# Varying a nanobody against an Algoriphagus PRC-barrel protein

The target is a PRC-barrel domain-containing protein from *Algoriphagus*.

Target sequence: MNTDYHFPISSSTTCHCTIKTARDEKVGKIKDLMIDTETGEVVYAVLAIDEGFLNMGTKLLALPWQAFHFHTQQHDVIIVNVDKEKLEKAPGFDEDNWPSGPQHEFIDDIHTYYGFERRLIKA

Starting nanobody, numbered sequentially along the chain: DVQLVESGGGLVQAGGSLRLSCAASGFTFSNSVMYWGRQAPGKGREWVSGILSDGSFAAYASSVKGRFTISRDNAKNTLYLQMNNLKPEDTALYYCVKAHKEWPSFRGISEKTAYWGQGTQVTVSS

Folding the sequences together gives this model.
């Protein structure tokens, strides 16, 4: 359905968008974008889960950028194409325990978990 | 109270295999992400492998990937580590680990937020 063109968006605007599942469930917000310093590519986004969504304290999830789709009609909404159950079981981290270093294995693991190829086509 | 009891360690020659078990009690095992950790002599604790609560996904440290297999039997509250093609550098005290939170970090272990067993010794001779 959303087959429209790519467009630039600021990281600030991206982080202010409301993140929803494809079932219109409010999930939370993107807290940060992790950028490959060599290519400039967003490798993954850090999603901060609202307390009410998983009925727990704050949880940070790293999701491949390919899991997110911008809503063409609701400019303040981004869709995460991952259902609630998969997010609940997903590997995560807290504020004091962010992934560090080159992170190659971590990035591979999150791509495998969510079903995306790490080295997707870039234009 | 959380109890984690490891077994199955021993002395084995390089190239050999061992299967570690961890009997878990005091919590809902089927709701927890579980890890194996190890500590070699004179070194800090190291994450080895982790597995999601339903067993649907597992991850491994690069040093053991392809040789070790983590698994779980939620009906028996038991975590396993099958260790094949063992090397002398695998010599360590191996720990079963439960993360403190329901959504633990997938890679690595936060030692202050995890429950550790007493460990089972694995010694690999050349």
């Amino acid at each position: 359905m959303n087959t429209d063109y790519h467009f630039p968006i600021s990281s600030s605007t991206t982080c202010h968008c409301t993140i929803k599942t494809a079932r219109d469930e409010k999930v939370g917000k993107i807290k940060d974008l992790m950028i490959d310093t060599e290519t400039g590519e967003v490798v993954y986004a850090v999603l901060a889960i609202d307390e009410g969504f998983l009925n727990m304290g704050t949880k940070l999830l790293a999701l491949p950028w390919q899991a997110f789709h911008f809503h063409t009609q609701q400019h303040d909404v981004i869709i995460v194409n991952v259902d609630k159950e998969k997010l609940e079981k997903a590997p995560g981290f807290d504020e004091d325990n962010w992934p560090s270093g080159p992170q190659h294995e971590f990035i591979d693991d999150i791509h495998t978990y969510y079903g995306f190829e790490r080295r997707l086509i870039k234009a | 109270d959380v109890q984690l009891v490891e077994s199955g360690g021993g002395l084995v020659q390089a190239g050999g295999s061992l299967r570690l078990s961890c009997a878990a009690s005091g919590f809902t095992f089927s709701n927890s992400v579980m890890y194996w950790g190890r500590q070699a002599p004179g070194k800090g604790r190291e994450w080895v492998s982790g597995i999601l609560s339903d067993g649907s996904f597992a991850a491994y440290a690069s040093s053991v990937k392809g040789r070790f297999t983590i698994s779980r039997d939620n009906a028996k509250n038991t975590l396993y580590l099958q260790m094949n093609n063992l090397k002398p550098e695998d010599t360590a005290l191996y720990y079963c680990v439960k993360a403190h939170k329901e959504w633990p970090s997938f890679r690595g272990i936060s030692e202050k937020t995890a429950y550790w067993g007493q460990g089972t010794q694995v010694t690999v001779s050349s």

All structures and binding outcomes here are computed predictions, not measurements.

## Candidate 1: S105M

The S105M mutant, altered in CDR3, is predicted to bind less avidly than the starting design. The binder's Ser105 makes a backbone-to-backbone hydrogen bond with target Gly92. Methionine could in principle keep that bond, but the complex cannot be modelled with confidence, so the cause is unclear. Serine stays.

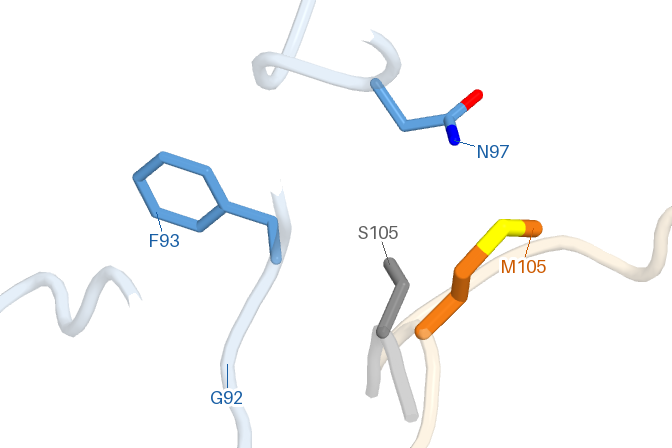
S105M near target Gly92, Phe93 and Asn97, with the old side chain gray, the new one orange and target residues blue. Throughout, dashed lines are the polar contacts of just the one model drawn; the description keeps to bonds found in a majority of the models.

## Candidate 2: A59V, P104L, G108L

These changes have a clear predicted consequence for complex formation: a gain. In CDR2, Val59 rests against target Asp109, which alanine only grazed. In CDR3, Leu108 meets target Phe93 and Pro99, a nonpolar surface that glycine has no side chain to cover.

Leu104 sits at the fringe and loses proline's backbone hydrogen bond to target Gly92, but the binder's Trp103 and Ser105 each gain a bond to that glycine's backbone. The credit cannot be divided, and all three changes carry forward.

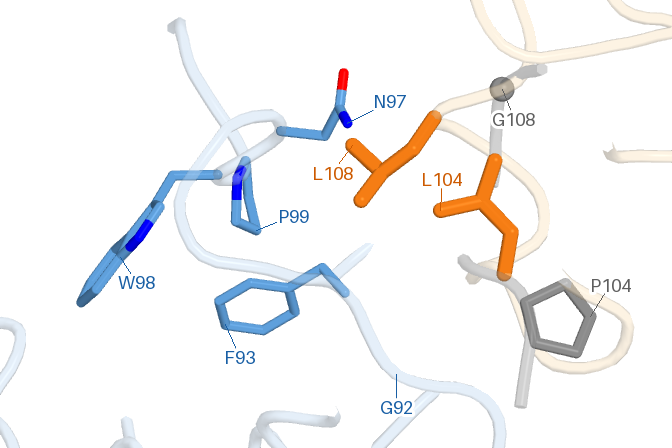
P104L and G108L beside target Gly92, Phe93, Asn97 and Pro99.

## Candidate 3: S105F

For S105F, the prediction is improved binding relative to the best design so far. The binder gives up serine's side-chain hydrogen bond to target Gly92 but keeps the backbone one. The new ring lies against target Pro91, Gly92, Phe106, Asp109 and Ile110, bridging a loop and a helix. Filling this largely hydrophobic site probably outweighs the lost bond. Phe105 is kept.

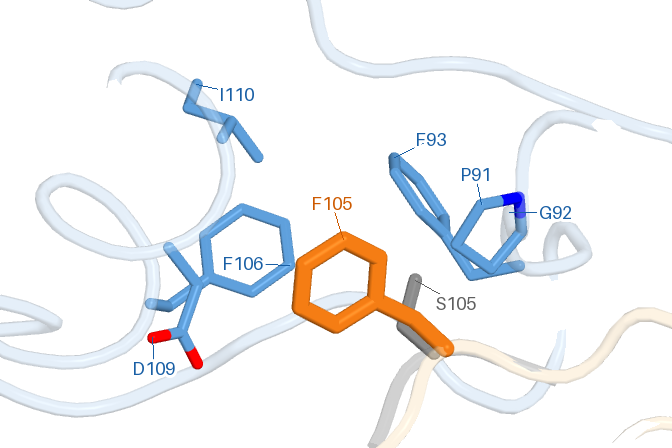
S105F among target Pro91, Gly92, Phe106, Asp109 and Ile110.

## Candidate 4: F57H, F106A, R107L

Think of this trio as a large predicted downgrade to binding. No reliable placement emerges for the nanobody. Before the changes, its CDR2 Phe57 leans on target Thr112 and Tyr113, its CDR3 Phe106 covers target Pro91, and its Arg107 forms salt bridges with target Glu105 and Asp109. Losing either nonpolar surface or the positive charge could be responsible. None of the changes is kept.

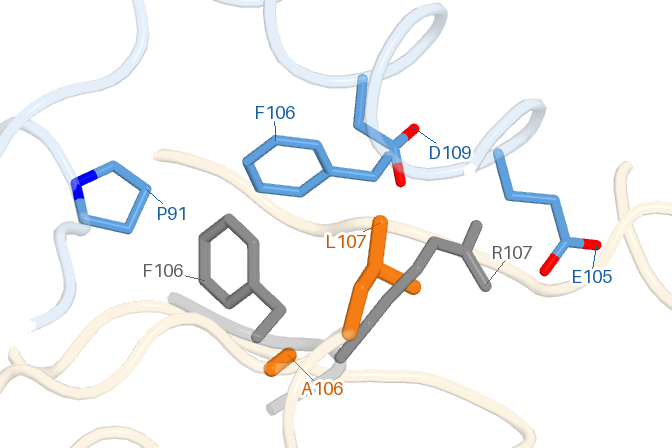
F106A and R107L near target Pro91, Glu105, Phe106 and Asp109.

## Candidate 5: L104S, L108F

This double mutant is expected to bind less avidly than the best design so far. The binder's Ser104, like leucine, makes only glancing contact. Its Phe108 keeps target Pro99 and reaches target Phe106, but leaves Phe93. Nearby, binder Phe105 loses target Asp109 and binder Phe106 loses target Pro91. The loop may sit less snugly, though either change could cause that. Both leucines stay.

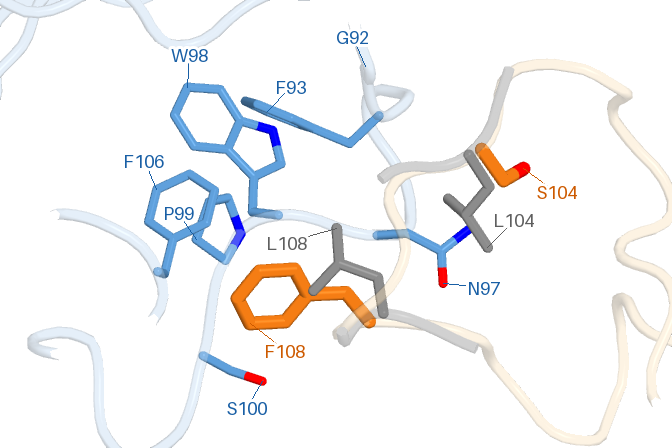
L104S and L108F near target Gly92, Phe93, Pro99 and Phe106.

## Candidate 6: L52Q, R107K, L108F

The computed consequence of these changes is a large loss in binding. The pose is too uncertain to read new contacts from. Glutamine puts a polar group where CDR2 Leu52 meets target Pro91 and Tyr113. Lysine keeps the charge of binder Arg107, but lacks its broad guanidinium group for engaging target Glu105 and Asp109. Phe108 adds bulk where leucine meets target Phe93 and Pro99. No single cause is isolated, and all three are dropped.

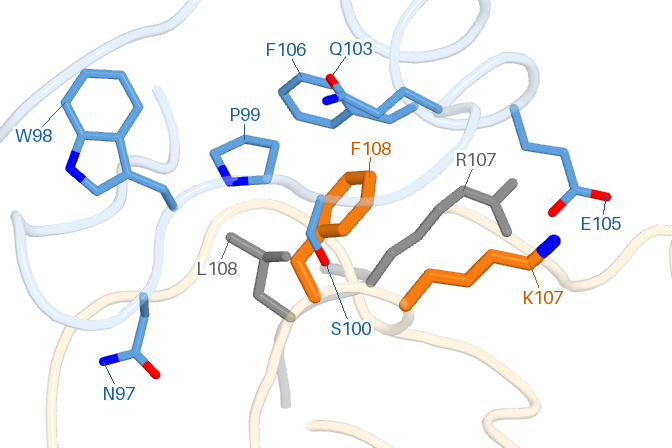
R107K and L108F near target Pro99, Glu105 and Phe106.

## Candidate 7: L104Q, F106P

With L104Q and F106P, predicted binding improves on the best design so far. The binder's Gln104 only brushes target residues 91–93 and Asn97, an edge position that plausibly suits a polar group. Pro106 keeps the contact with target Pro91 using a much smaller ring, and may stiffen CDR3.

Binder Phe57 gains target Asp109, and Leu108 gains target Phe106. Against that, binder Asp54 loses its salt bridge to target Lys89, and Phe105 no longer nestles against target Gly92. The changes carry forward as a pair.

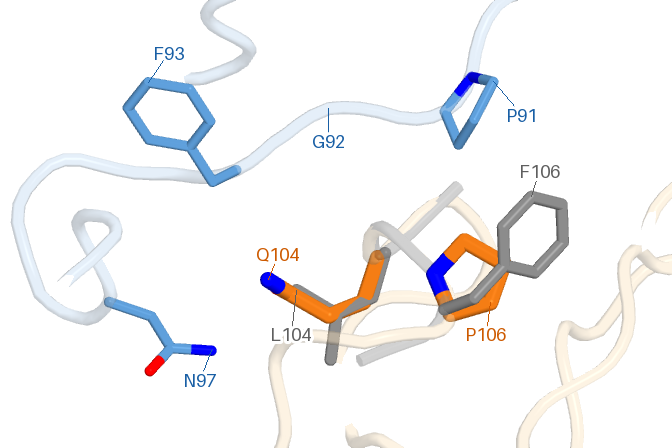
L104Q and F106P beside target Pro91, Gly92, Phe93 and Asn97.

## Candidate 8: Q104W, R107W

Think of these two tryptophans as a major downgrade to predicted binding. The binder's Trp104 merely skims target Gly92. Trp107 lies against target Pro99 and Phe106, but cannot replace arginine's salt bridges to Glu105 and Asp109. Binder Phe57, Pro106 and Leu108 also lose contacts.

The binder's Asp54 regains target Lys89, and its framework Ser62 hydrogen-bonds to target Glu105, apparently without compensating. Both changes are discarded.

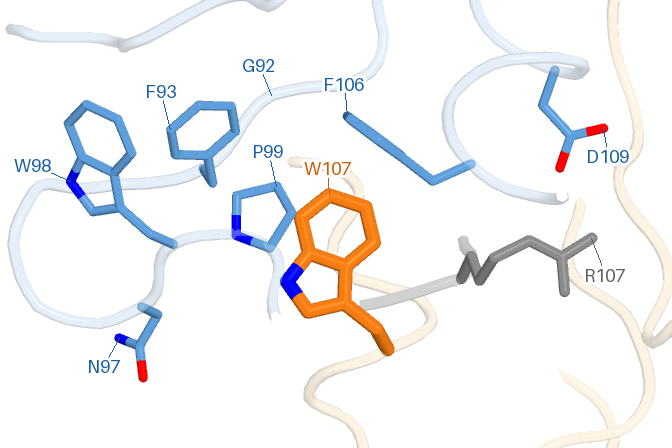
R107W near target Phe93, Pro99, Phe106 and Asp109.

## Candidate 9: L108H

The L108H mutant is predicted to bind less avidly than the best design so far. The binder's Leu108 sits against target Phe93, Pro99 and Phe106, whereas histidine finds no stable contact. Neighbouring Arg107 also loses target Phe106. A polar imidazole seems a poor match for this cluster of nonpolar rings, and leucine stays.

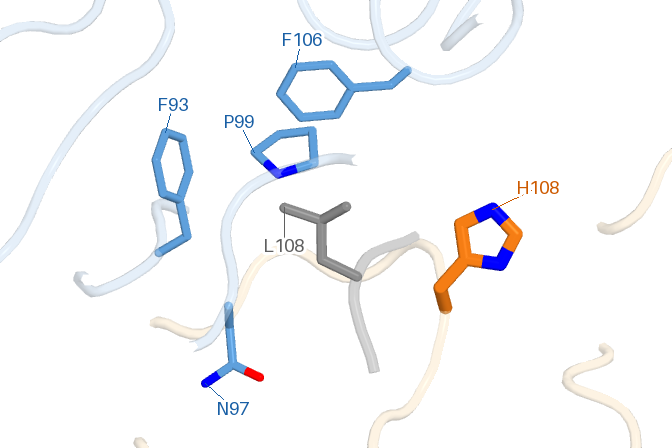
L108H beside target Phe93, Pro99 and Phe106.

## Candidate 10: S110N

S110N brings a predicted gain in complex formation. Serine and asparagine at this CDR3 position both make only marginal contact with target Asn97, so the contacts do not explain the improvement. Asn110 joins the best design so far.

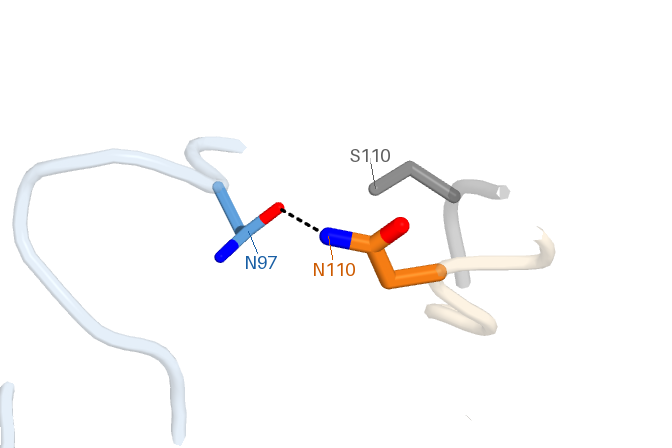
S110N next to target Asn97.

## Candidate 11: F57I, F105I

For F57I with F105I, the prediction is greatly weakened binding. The binder's Ile57 keeps target Tyr113 but loses Asp109 and Thr112. Ile105 retains the backbone bond to target Gly92, yet no longer reaches Asp109 or Ile110. Binder Val59, Pro106 and Leu108 lose contacts too, while binder residues 108–110 pick up new ones at target Asn97 and Asp94.

Short, branched side chains probably cannot span the target helix as the rings do. Both phenylalanines stay.

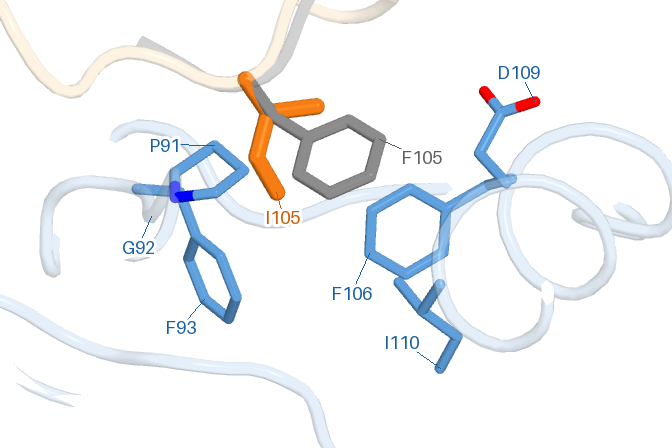
F105I among target Pro91, Gly92, Phe106, Asp109 and Ile110.

## Candidate 12: R107I

Think of R107I as a severe predicted downgrade to binding. The binder's arginine lies along target Phe106 and pairs with Glu105 and Asp109. With isoleucine, there is no longer a trustworthy model of the complex. This lone change isolates the importance of Arg107, most likely as a long, positively charged partner for the acidic helix face. Arginine is retained.

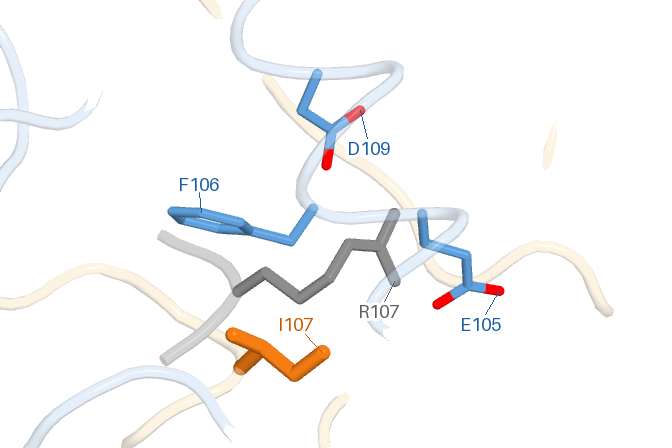
R107I facing target Glu105, Phe106 and Asp109.

## Candidate 13: F105M

The F105M mutant is expected to bind less avidly than the best design so far. The binder's Met105 keeps the backbone bond to target Gly92 and touches Pro91 and Phe106, but misses Asp109 and Ile110. Since methionine also fared worse than serine in candidate 1, hydrophobicity alone seems insufficient here. The ring's shape probably matters, and Phe105 stays.

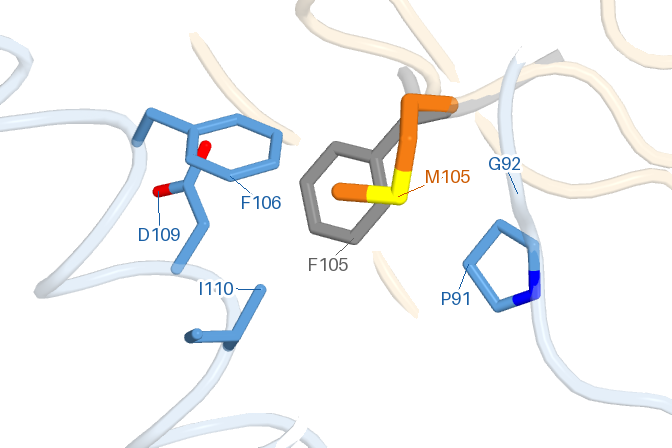
F105M among target Pro91, Gly92, Phe106, Asp109 and Ile110.

## Candidate 14: L52M, F105L

The modelled consequence of this pair is a large loss in binding. The binder's Met52 holds target Pro91 but lets go of Tyr113. Leu105 touches target Gly92 and Phe93 but, like isoleucine and methionine, misses Asp109 and Ile110. Binder Leu108 trades target Phe93 and Phe106 for Asn97. Both changes reduce contact with the target helix, which may explain the result. Neither is kept.

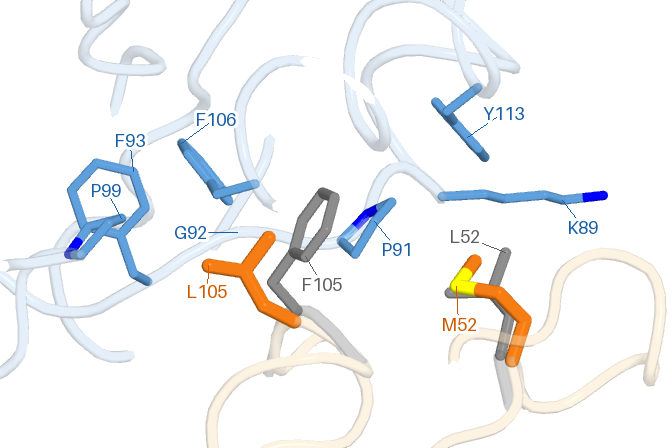
L52M and F105L near target Pro91, Gly92, Phe93, Phe106 and Tyr113.

## Candidate 15: L52F

With L52F, predicted binding weakens relative to the best design so far. The binder's Phe52, like methionine, keeps target Pro91 and loses Tyr113. Leucine's compact fork appears better shaped to touch both, so it stays.

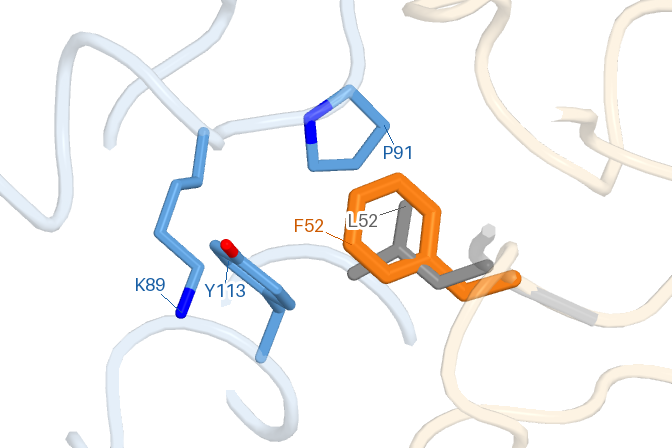
L52F near target Lys89, Pro91 and Tyr113.

## Candidate 16: R107H, L108F

Think of this pair as a steep downgrade in predicted binding. The binder's His107 still touches target Glu105, Phe106 and Asp109, but this mostly neutral side chain offers a hydrogen bond to Asp109 in place of the salt bridges. Phe108 keeps leucine's partners.

Binder Phe57 and Phe105 lose target Asp109, and Pro106 loses target Pro91. The polar contacts from binder Asp54 and Ser62 return, as in candidate 8, again without rescue. The missing charge is a likely contributor, and neither change is kept.

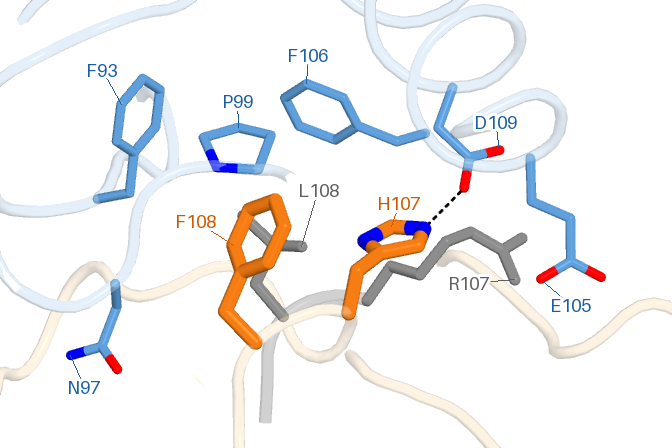
R107H and L108F near target Phe93, Pro99, Glu105, Phe106 and Asp109.

## What this target wants from a binder

The best design overall is candidate 10, carrying A59V, P104Q, S105F, F106P, G108L and S110N. It is predicted to bind far better than the start, with a confidently modelled interface.

Final sequence: DVQLVESGGGLVQAGGSLRLSCAASGFTFSNSVMYWGRQAPGKGREWVSGILSDGSFAVYASSVKGRFTISRDNAKNTLYLQMNNLKPEDTALYYCVKAHKEWQFPRLINEKTAYWGQGTQVTVSS

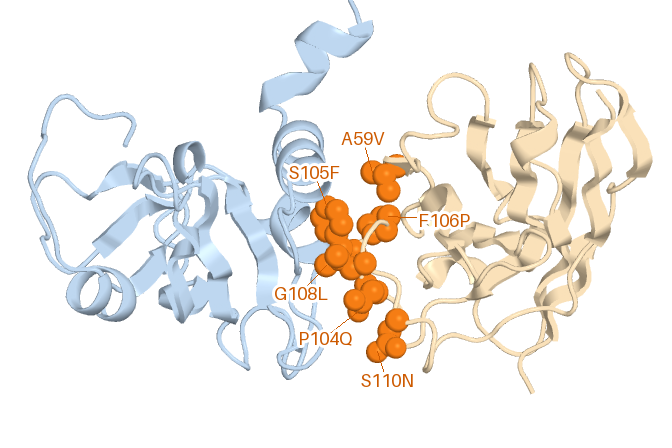
The final complex, with the target pale blue, the binder pale orange and side chains that differ from the start as orange spheres.

The predictions favor a CDR3 that combines a charged anchor with well-fitted nonpolar side chains. Binder position 107 calls for arginine, opposite target Glu105 and Asp109. Position 105 favors phenylalanine, reaching from target Pro91 to Asp109 and Ile110. Position 108 suits leucine, against target Phe93, Pro99 and Phe106.

The backbones of binder Trp103 and Phe105 hydrogen-bond to target Gly92, and the tryptophan, never varied, also contacts target Lys59, Phe93 and Asp94. Proline suffices at binder position 106, while the peripheral positions 104 and 110 accommodate polar amides.

In CDR2, the predictions favor Leu52 between target Pro91 and Tyr113. Phe57 and Val59 rest along the target helix, though neither was tested alone.

They argue against replacing the binder's Arg107, since every candidate that did so fared far worse, even one with lysine. They also disfavor aliphatic side chains at 105, histidine at 108, and substitutions at 52 that give up target Tyr113.